# Shaping an antibody against a transposase

The target is a transposase, or possibly one domain of it: MSAAAETLISLLLPEGILDYFELTQVEKEGKMLNIYLEEKNIAPDGYSNKDLESKGFFPEVSIQDFPIRGQKVALCIKRRRWTVKKTGEIISRDWDLVRKGARMTTEFGLFLKGIFG

The starting antibody Fv is: VH: EVQLVESGGGLVQPGGSLRLSCAASGFTSLLATDNWVRQAPGKGLEWVGEILVIVLLQTTHYAESVKGRFTISRDDSKNSLYLQMNSLKTEDTAVYYCARIHLRLVDGKITQGKKSPWGQGTTVTVSS VL: DIVMTQTPLSLSVTPGQPASISCKSSQSLVNSNGITQLNWVLQKPGQSPQRLIYEVSNRSSGVPDRFSGSGSGTDFTLKISRVEAEDVGVYYCMQYLNLRTFGQGTKLEIK

Co-folded model of the target and the binder:
């Protein structure tokens, strides 16, 4: 697999998104590109992965992104949930803290608003 | 789940041509490698070729035994994969399977995903 | 061409016992990204092949956790911790570093 192909795919996405999400599928639906992203199983700030068990995902959220070469683009995003092993509490990443603590592009900001929305 | 269904197999004389089809359910994938794999009677699996699709890029590769005689293509409007077989030989007699390997991008690297469907196979017999 | 050699070619196992299948490649299967490009494929009697393991050790969807893959470089192993009747079939390793090449297959049977 060429490094150029990997770089090209990364450029199709909002800057910063692949720090938190994995690209799991790309599909063509008529004139729409559906790009599927799943949140990495990396503990949110304040937790260690060994203290958590992945509890699957919230319902998928679709967010319209900029067209790519005249193709409409939808980002189809699954955010992860975890169970805290000791307490049984269900938690998720606090995207407000991520937004405040990270360099944010306009595209990534729109993505975060879609998740909260 | 994506399902793959092959068709187009049959009896053909040496030197003849045949076109196999593989219909996929669901939407057209733009991040996958679609493969043809064959199995001669009583033998193991032999890879025939692939079409690798990475969004806007498509690349084909073939086993040496079929290079120049077989051509793999896709028709995205029909969500279908094809194997055009020309100059057929008796040693091409086999069950032909299509298989898709879904790909992912993880930490900037393309890797295989958890799903890799196979079709049921279609039989090609090359004999006089 | 990369040659894939499996041992044994046939294996007969008492139900509930472990099984181990070896696969050796003629050259390293590690690509430029450091990813080892080795899969395991199972063909049950009368069925189409199915991928069991990808990238040495990752189980495909629906594959029970009694199946595990390991290895590095040129030497790879598929293990079944407790063989069940449904595990009967022919197991192939497959390299995908340069084109695709299957091993000869290992037929697993129940005693």

All structures and effects on binding described here are computed predictions, not measurements.

## Heavy-chain CDR3 and light-chain CDR1

What happens with heavy-chain p.Ile110Leu / light-chain p.Asn31Arg, numbering each chain sequentially? The pair gives a predicted gain and becomes the running best. Light-chain Asn31 has no steady partner, whereas arginine lies against target Ser2, hydrogen-bonds to it and forms a salt bridge with target Glu6. Heavy-chain Leu110 keeps isoleucine's contacts with target Glu6 and Ile9 but gives up Met1. A positive charge beside the target's glutamate is a plausible cause, although the two changes cannot be separated.

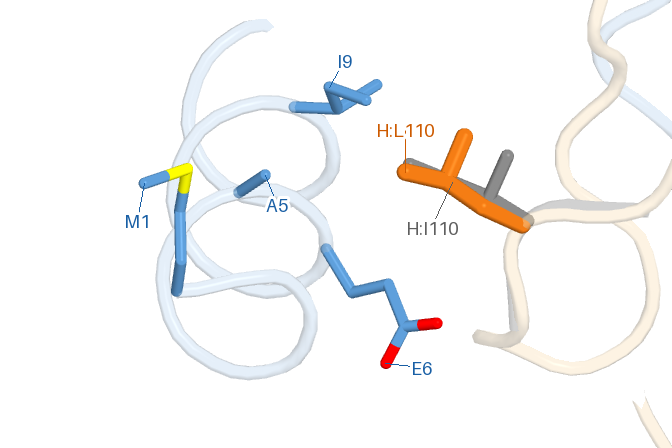
Heavy-chain p.Ile110Leu is shown with target Met1, Ala5, Glu6 and Ile9, with the old side chain gray, the new one orange and the target residues blue. Dashes in these pictures mark polar contacts in a single prediction; the description keeps to bonds found in a majority of the models.

How does heavy-chain p.Leu103Phe/p.Leu105Gln fare? It comes out far behind in the prediction and is dropped. Leu103 only grazes target Thr24, but Leu105 rests against target Glu6, Ile9 and Leu23 and shares a backbone hydrogen bond with Leu23. The altered complex cannot be modelled reliably, so no new contacts tell us whether the bulky ring, the polar amide or both are responsible.

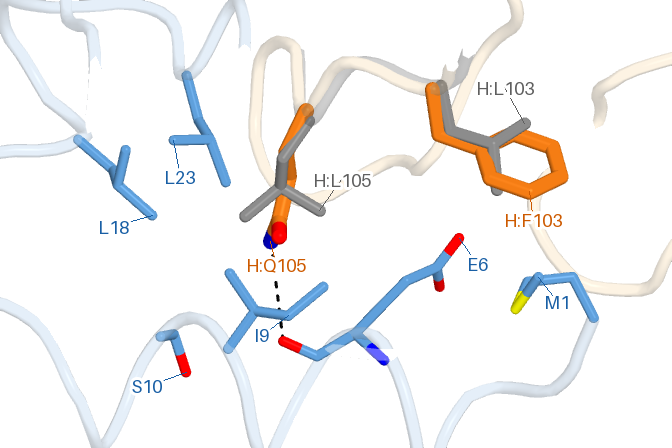
Heavy-chain p.Leu103Phe/p.Leu105Gln is shown with target residues including Glu6, Ile9, Leu18 and Leu23.

What about heavy-chain p.Asp107Pro, further along the same loop? The result is a large predicted loss, so aspartate stays. Asp107 forms a salt bridge with target Lys40, which proline cannot do. Proline also restricts the backbone and removes its amide hydrogen. Lost charge or a distorted loop could each explain the result, but the variant's placement is too uncertain to decide.

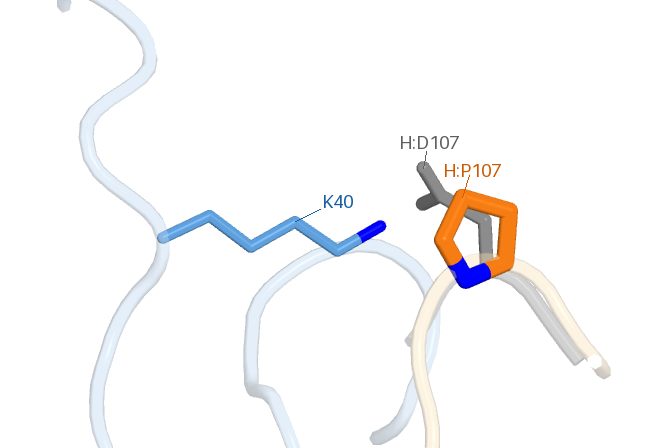
Heavy-chain p.Asp107Pro is shown with target Lys40.

Does light-chain p.Asn33Arg make a difference? The prediction is essentially level, and the running best stands. Asn33 hydrogen-bonds to target Glu6, while arginine finds no lasting contact. That hydrogen bond seems dispensable, perhaps because light-chain Arg31 already engages the same glutamate.

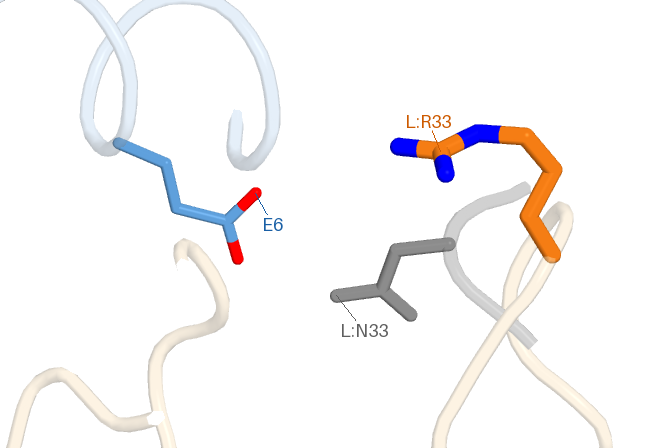
Light-chain p.Asn33Arg is shown with target Glu6.

## The heavy-chain loops along the target strand

Where does heavy-chain p.Thr28Trp/p.Leu56Lys leave the design? It falls behind in the prediction, and neither change is kept. Thr28 makes a backbone hydrogen bond with target Lys28, whereas tryptophan only skims the strand. Leu56 leans on target Arg69, while lysine merely brushes target Gln71. Elsewhere, heavy-chain Leu31 and Leu105 lose their packing against target Leu23, and heavy-chain Val55 loses target Leu12. Such scattered losses suggest that the loops sit differently, whether from tryptophan's bulk or from lysine's charge near an arginine.

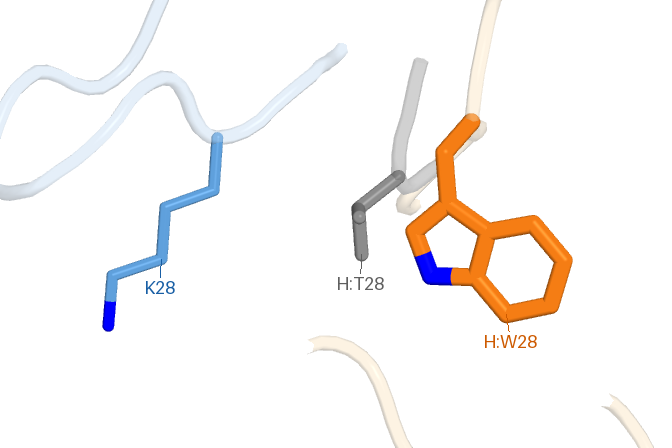
Heavy-chain p.Thr28Trp is shown with target Lys28.

What if one positive side chain replaces another, as in heavy-chain p.Arg104Lys? This round is a predicted tie, and arginine remains. Both residues form a salt bridge with target Glu22 and lie against target Thr24, so either long, basic side chain appears to serve.

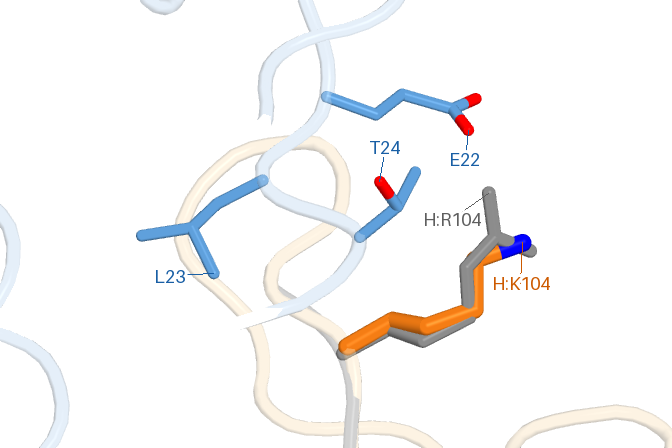
Heavy-chain p.Arg104Lys is shown with target Glu22, Leu23 and Thr24.

What would you expect from heavy-chain p.Ser29Gln/p.Leu30Tyr? It comes out ahead in the prediction, and both changes are carried forward. Ser29 hardly reaches target Val26, but the longer glutamine hydrogen-bonds to target Gln25 and Glu27. Tyr30 keeps leucine's backbone bond to target Val26 and its packing on Val26, Glu27 and Lys28, and also reaches target Leu33. Either change could improve the fit along the strand, apparently by enough to outweigh the salt bridge that light-chain Arg31 loses with target Glu6.

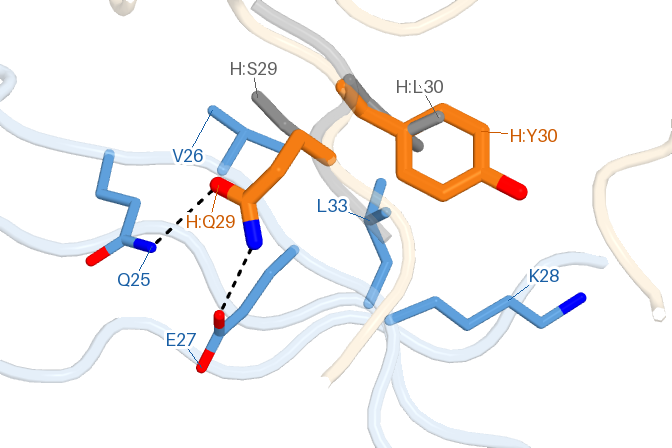
Heavy-chain p.Ser29Gln/p.Leu30Tyr is shown with target Gln25, Val26, Glu27, Lys28 and Leu33.

How does the running best respond to heavy-chain p.Leu31Asn/p.Arg104Lys? There is a predicted loss, and the pair is set aside. Leu31 sits against target Leu23 and Val26. Asparagine hydrogen-bonds to the target backbone at Thr24 and Val26 and touches Gln25 and Val26, but no longer packs against Leu23, and neither does heavy-chain Leu105. Lys104 keeps arginine's contacts and is neutral when tried alone, which points to Asn31. New hydrogen bonds seem a poor exchange for covering this hydrophobic patch.

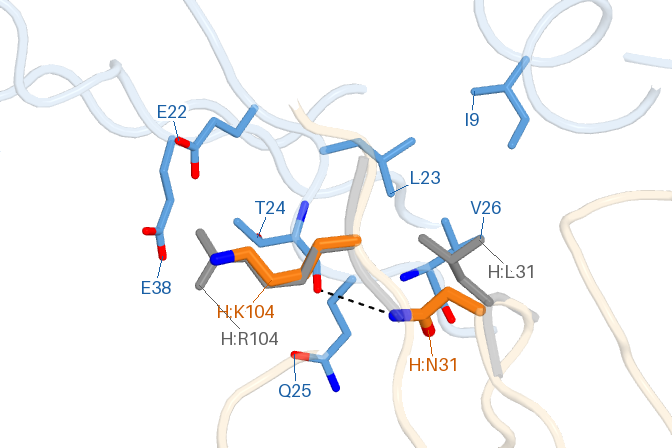
Heavy-chain p.Leu31Asn/p.Arg104Lys is shown with target residues including Glu22, Leu23, Thr24, Gln25 and Val26.

And heavy-chain p.Leu31Ile, which swaps leucine for its isomer? It too comes out behind in the prediction, so leucine stays. Isoleucine retains target Leu23 and Val26 and even adds Ile9, so the contacts do not explain the result. Branching next to the backbone may simply suit this loop less well.

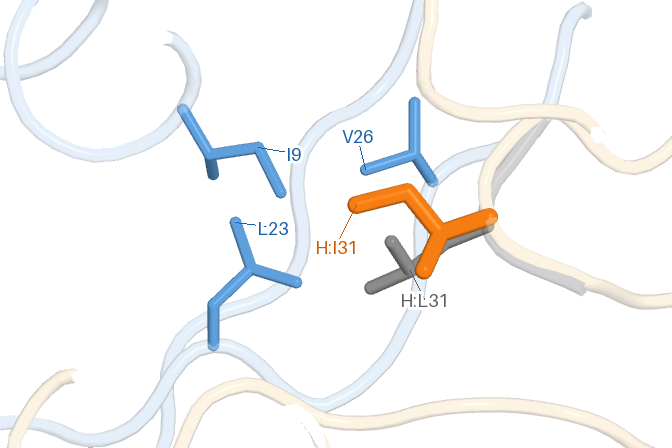
Heavy-chain p.Leu31Ile is shown with target Ile9, Leu23 and Val26.

What comes of heavy-chain p.Phe27Arg/p.Leu52Ile? The prediction hardly moves, and the pair is not adopted. Phe27 lies across target Glu27, Lys28 and Glu29, while arginine contacts just the two glutamates and forms salt bridges with both. Ile52 loses leucine's faint contact with target Met1, and light-chain Arg31 regains its bridge to target Glu6. Exposed charges are already well satisfied by water, which may be why pairing them brings no net benefit.

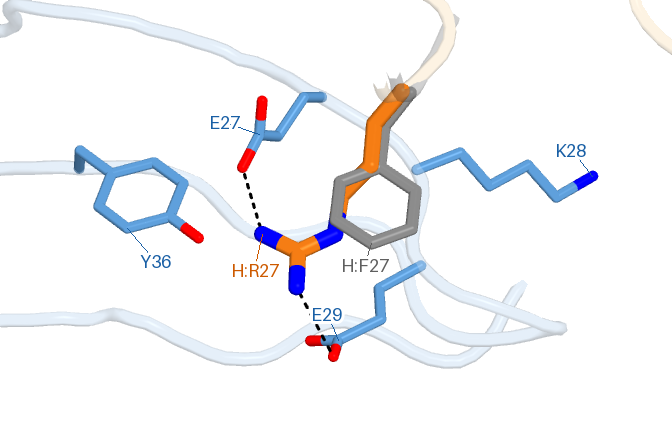
Heavy-chain p.Phe27Arg is shown with target Glu27, Lys28, Glu29 and Tyr36.

What happens when heavy-chain p.Tyr30Leu restores the original residue? The two designs are about even in the prediction, and the running best keeps tyrosine. Leucine loses target Leu33 but preserves the other packing and the backbone bond to target Val26. Since the ring proves optional, the earlier predicted gain probably comes mostly from heavy-chain Gln29.

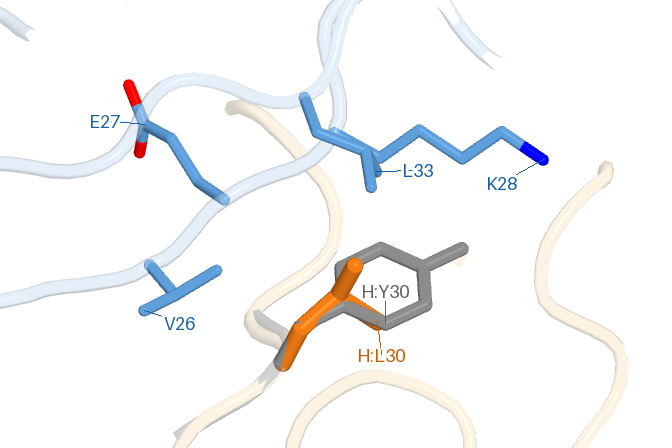
Heavy-chain p.Tyr30Leu is shown with target Val26, Glu27, Lys28 and Leu33.

How about heavy-chain p.Leu31Gly? This brings a large predicted loss and is discarded. Where leucine covers target Leu23 and Val26, glycine makes only a glancing contact with Val26, and heavy-chain Leu105 again loses its packing on target Leu23. Glycine probably leaves a gap and loosens the loop. Together with asparagine and isoleucine, it suggests that this site needs both leucine's hydrophobic bulk and its shape.

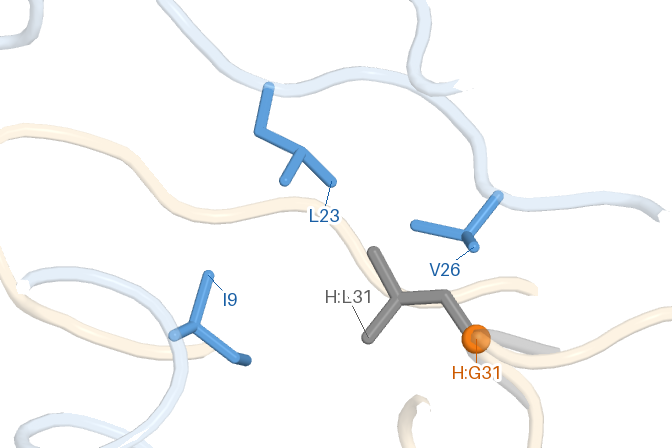
Heavy-chain p.Leu31Gly is shown with target Ile9, Leu23 and Val26.

## The strand's backbone and the neighbouring helix

What does heavy-chain p.Leu105Thr do? It yields a predicted gain and joins the running best. Leucine nestles against target Glu6, Ile9, Leu18 and Leu23. Threonine gives up that packing but keeps the backbone pairing with target Leu23, adding hydrogen bonds to Glu22 and to the Leu23 backbone.

The neighbours rearrange around target Glu22: heavy-chain Arg104 loses its salt bridge, Val106 loses its contact, and Asp107 gains a backbone hydrogen bond while bringing its own negative charge close. A short side chain with a hydroxyl at the strand edge may repay these costs. Glutamine carries its polar group further out, but it is tested only alongside heavy-chain Phe103, so that comparison remains uncertain.

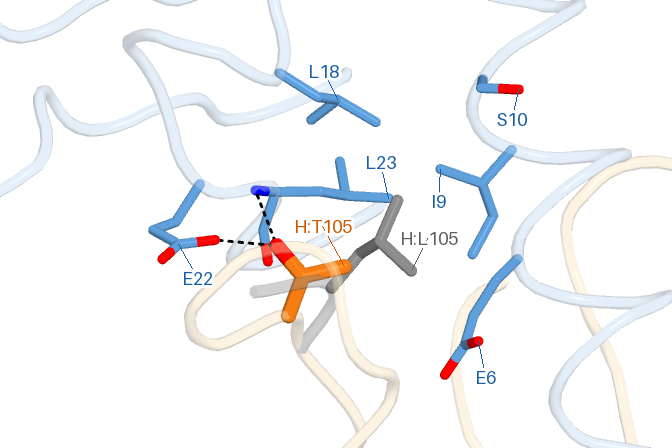
Heavy-chain p.Leu105Thr is shown with target residues including Glu6, Ile9, Leu18, Glu22 and Leu23.

Where does heavy-chain p.Thr28Ile / light-chain p.Asn33Arg land? It is roughly level in the prediction, and neither change is retained. Ile28 keeps threonine's backbone bond to target Lys28, though heavy-chain Phe27 loses contact with that lysine. Light-chain Arg33 this time replaces the hydrogen bond to target Glu6 with a salt bridge, to no evident advantage. Isoleucine branches as threonine does, which may help it preserve the backbone pairing missing from the tryptophan variant.

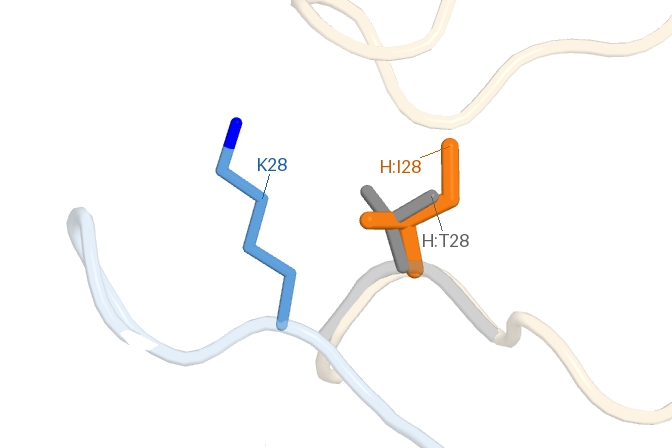
Heavy-chain p.Thr28Ile is shown with target Lys28.

## The whole interface

The overall best design carries heavy-chain p.Ser29Gln/p.Leu30Tyr/p.Leu105Thr/p.Ile110Leu and light-chain p.Asn31Arg. It comes out far ahead of the start in the prediction, with moderate confidence in the modelled interface.

Its sequence is: VH: EVQLVESGGGLVQPGGSLRLSCAASGFTQYLATDNWVRQAPGKGLEWVGEILVIVLLQTTHYAESVKGRFTISRDDSKNSLYLQMNSLKTEDTAVYYCARIHLRTVDGKLTQGKKSPWGQGTTVTVSS VL: DIVMTQTPLSLSVTPGQPASISCKSSQSLVRSNGITQLNWVLQKPGQSPQRLIYEVSNRSSGVPDRFSGSGSGTDFTLKISRVEAEDVGVYYCMQYLNLRTFGQGTKLEIK

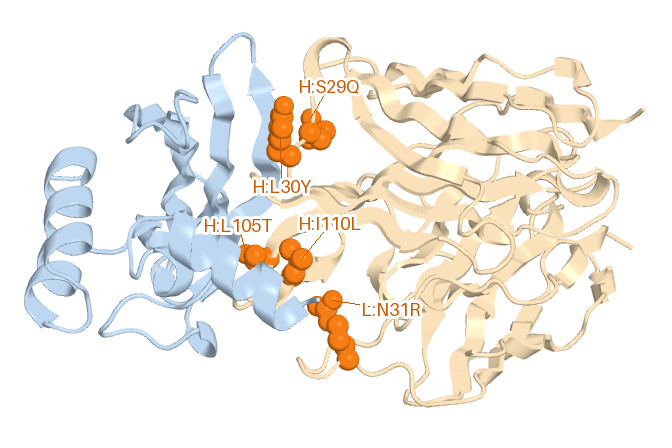
The whole final complex is shown with the target pale blue, the binder pale orange and the side chains that differ from the start as orange spheres.

So what does this target want from a binder? The predictions favor backbone pairing along its strand, with heavy-chain positions 28, 30 and 105 bonded to target Lys28, Val26 and Leu23, respectively. Threonine or isoleucine suits position 28, tyrosine or leucine suits 30, and threonine does best of the residues tried at 105. They also favor a long polar side chain, glutamine, at heavy-chain 29, and especially leucine at heavy-chain 31 over target Leu23 and Val26.

On the target helix, the favored design combines light-chain Arg31 and heavy-chain Leu110 at Glu6, while hydrophobic heavy-chain Ile54, Val55 and Leu57 cover target Ala5, Leu8, Ile9 and Leu12.

The predictions argue against asparagine, isoleucine or glycine at heavy-chain 31, proline at heavy-chain 107, and the heavy-chain pairs Trp28 with Lys56 and Phe103 with Gln105. Designs with extra salt bridges from heavy-chain 27 or light-chain 33 show no predicted gain, so fit along the strand appears to matter more than further charge pairing.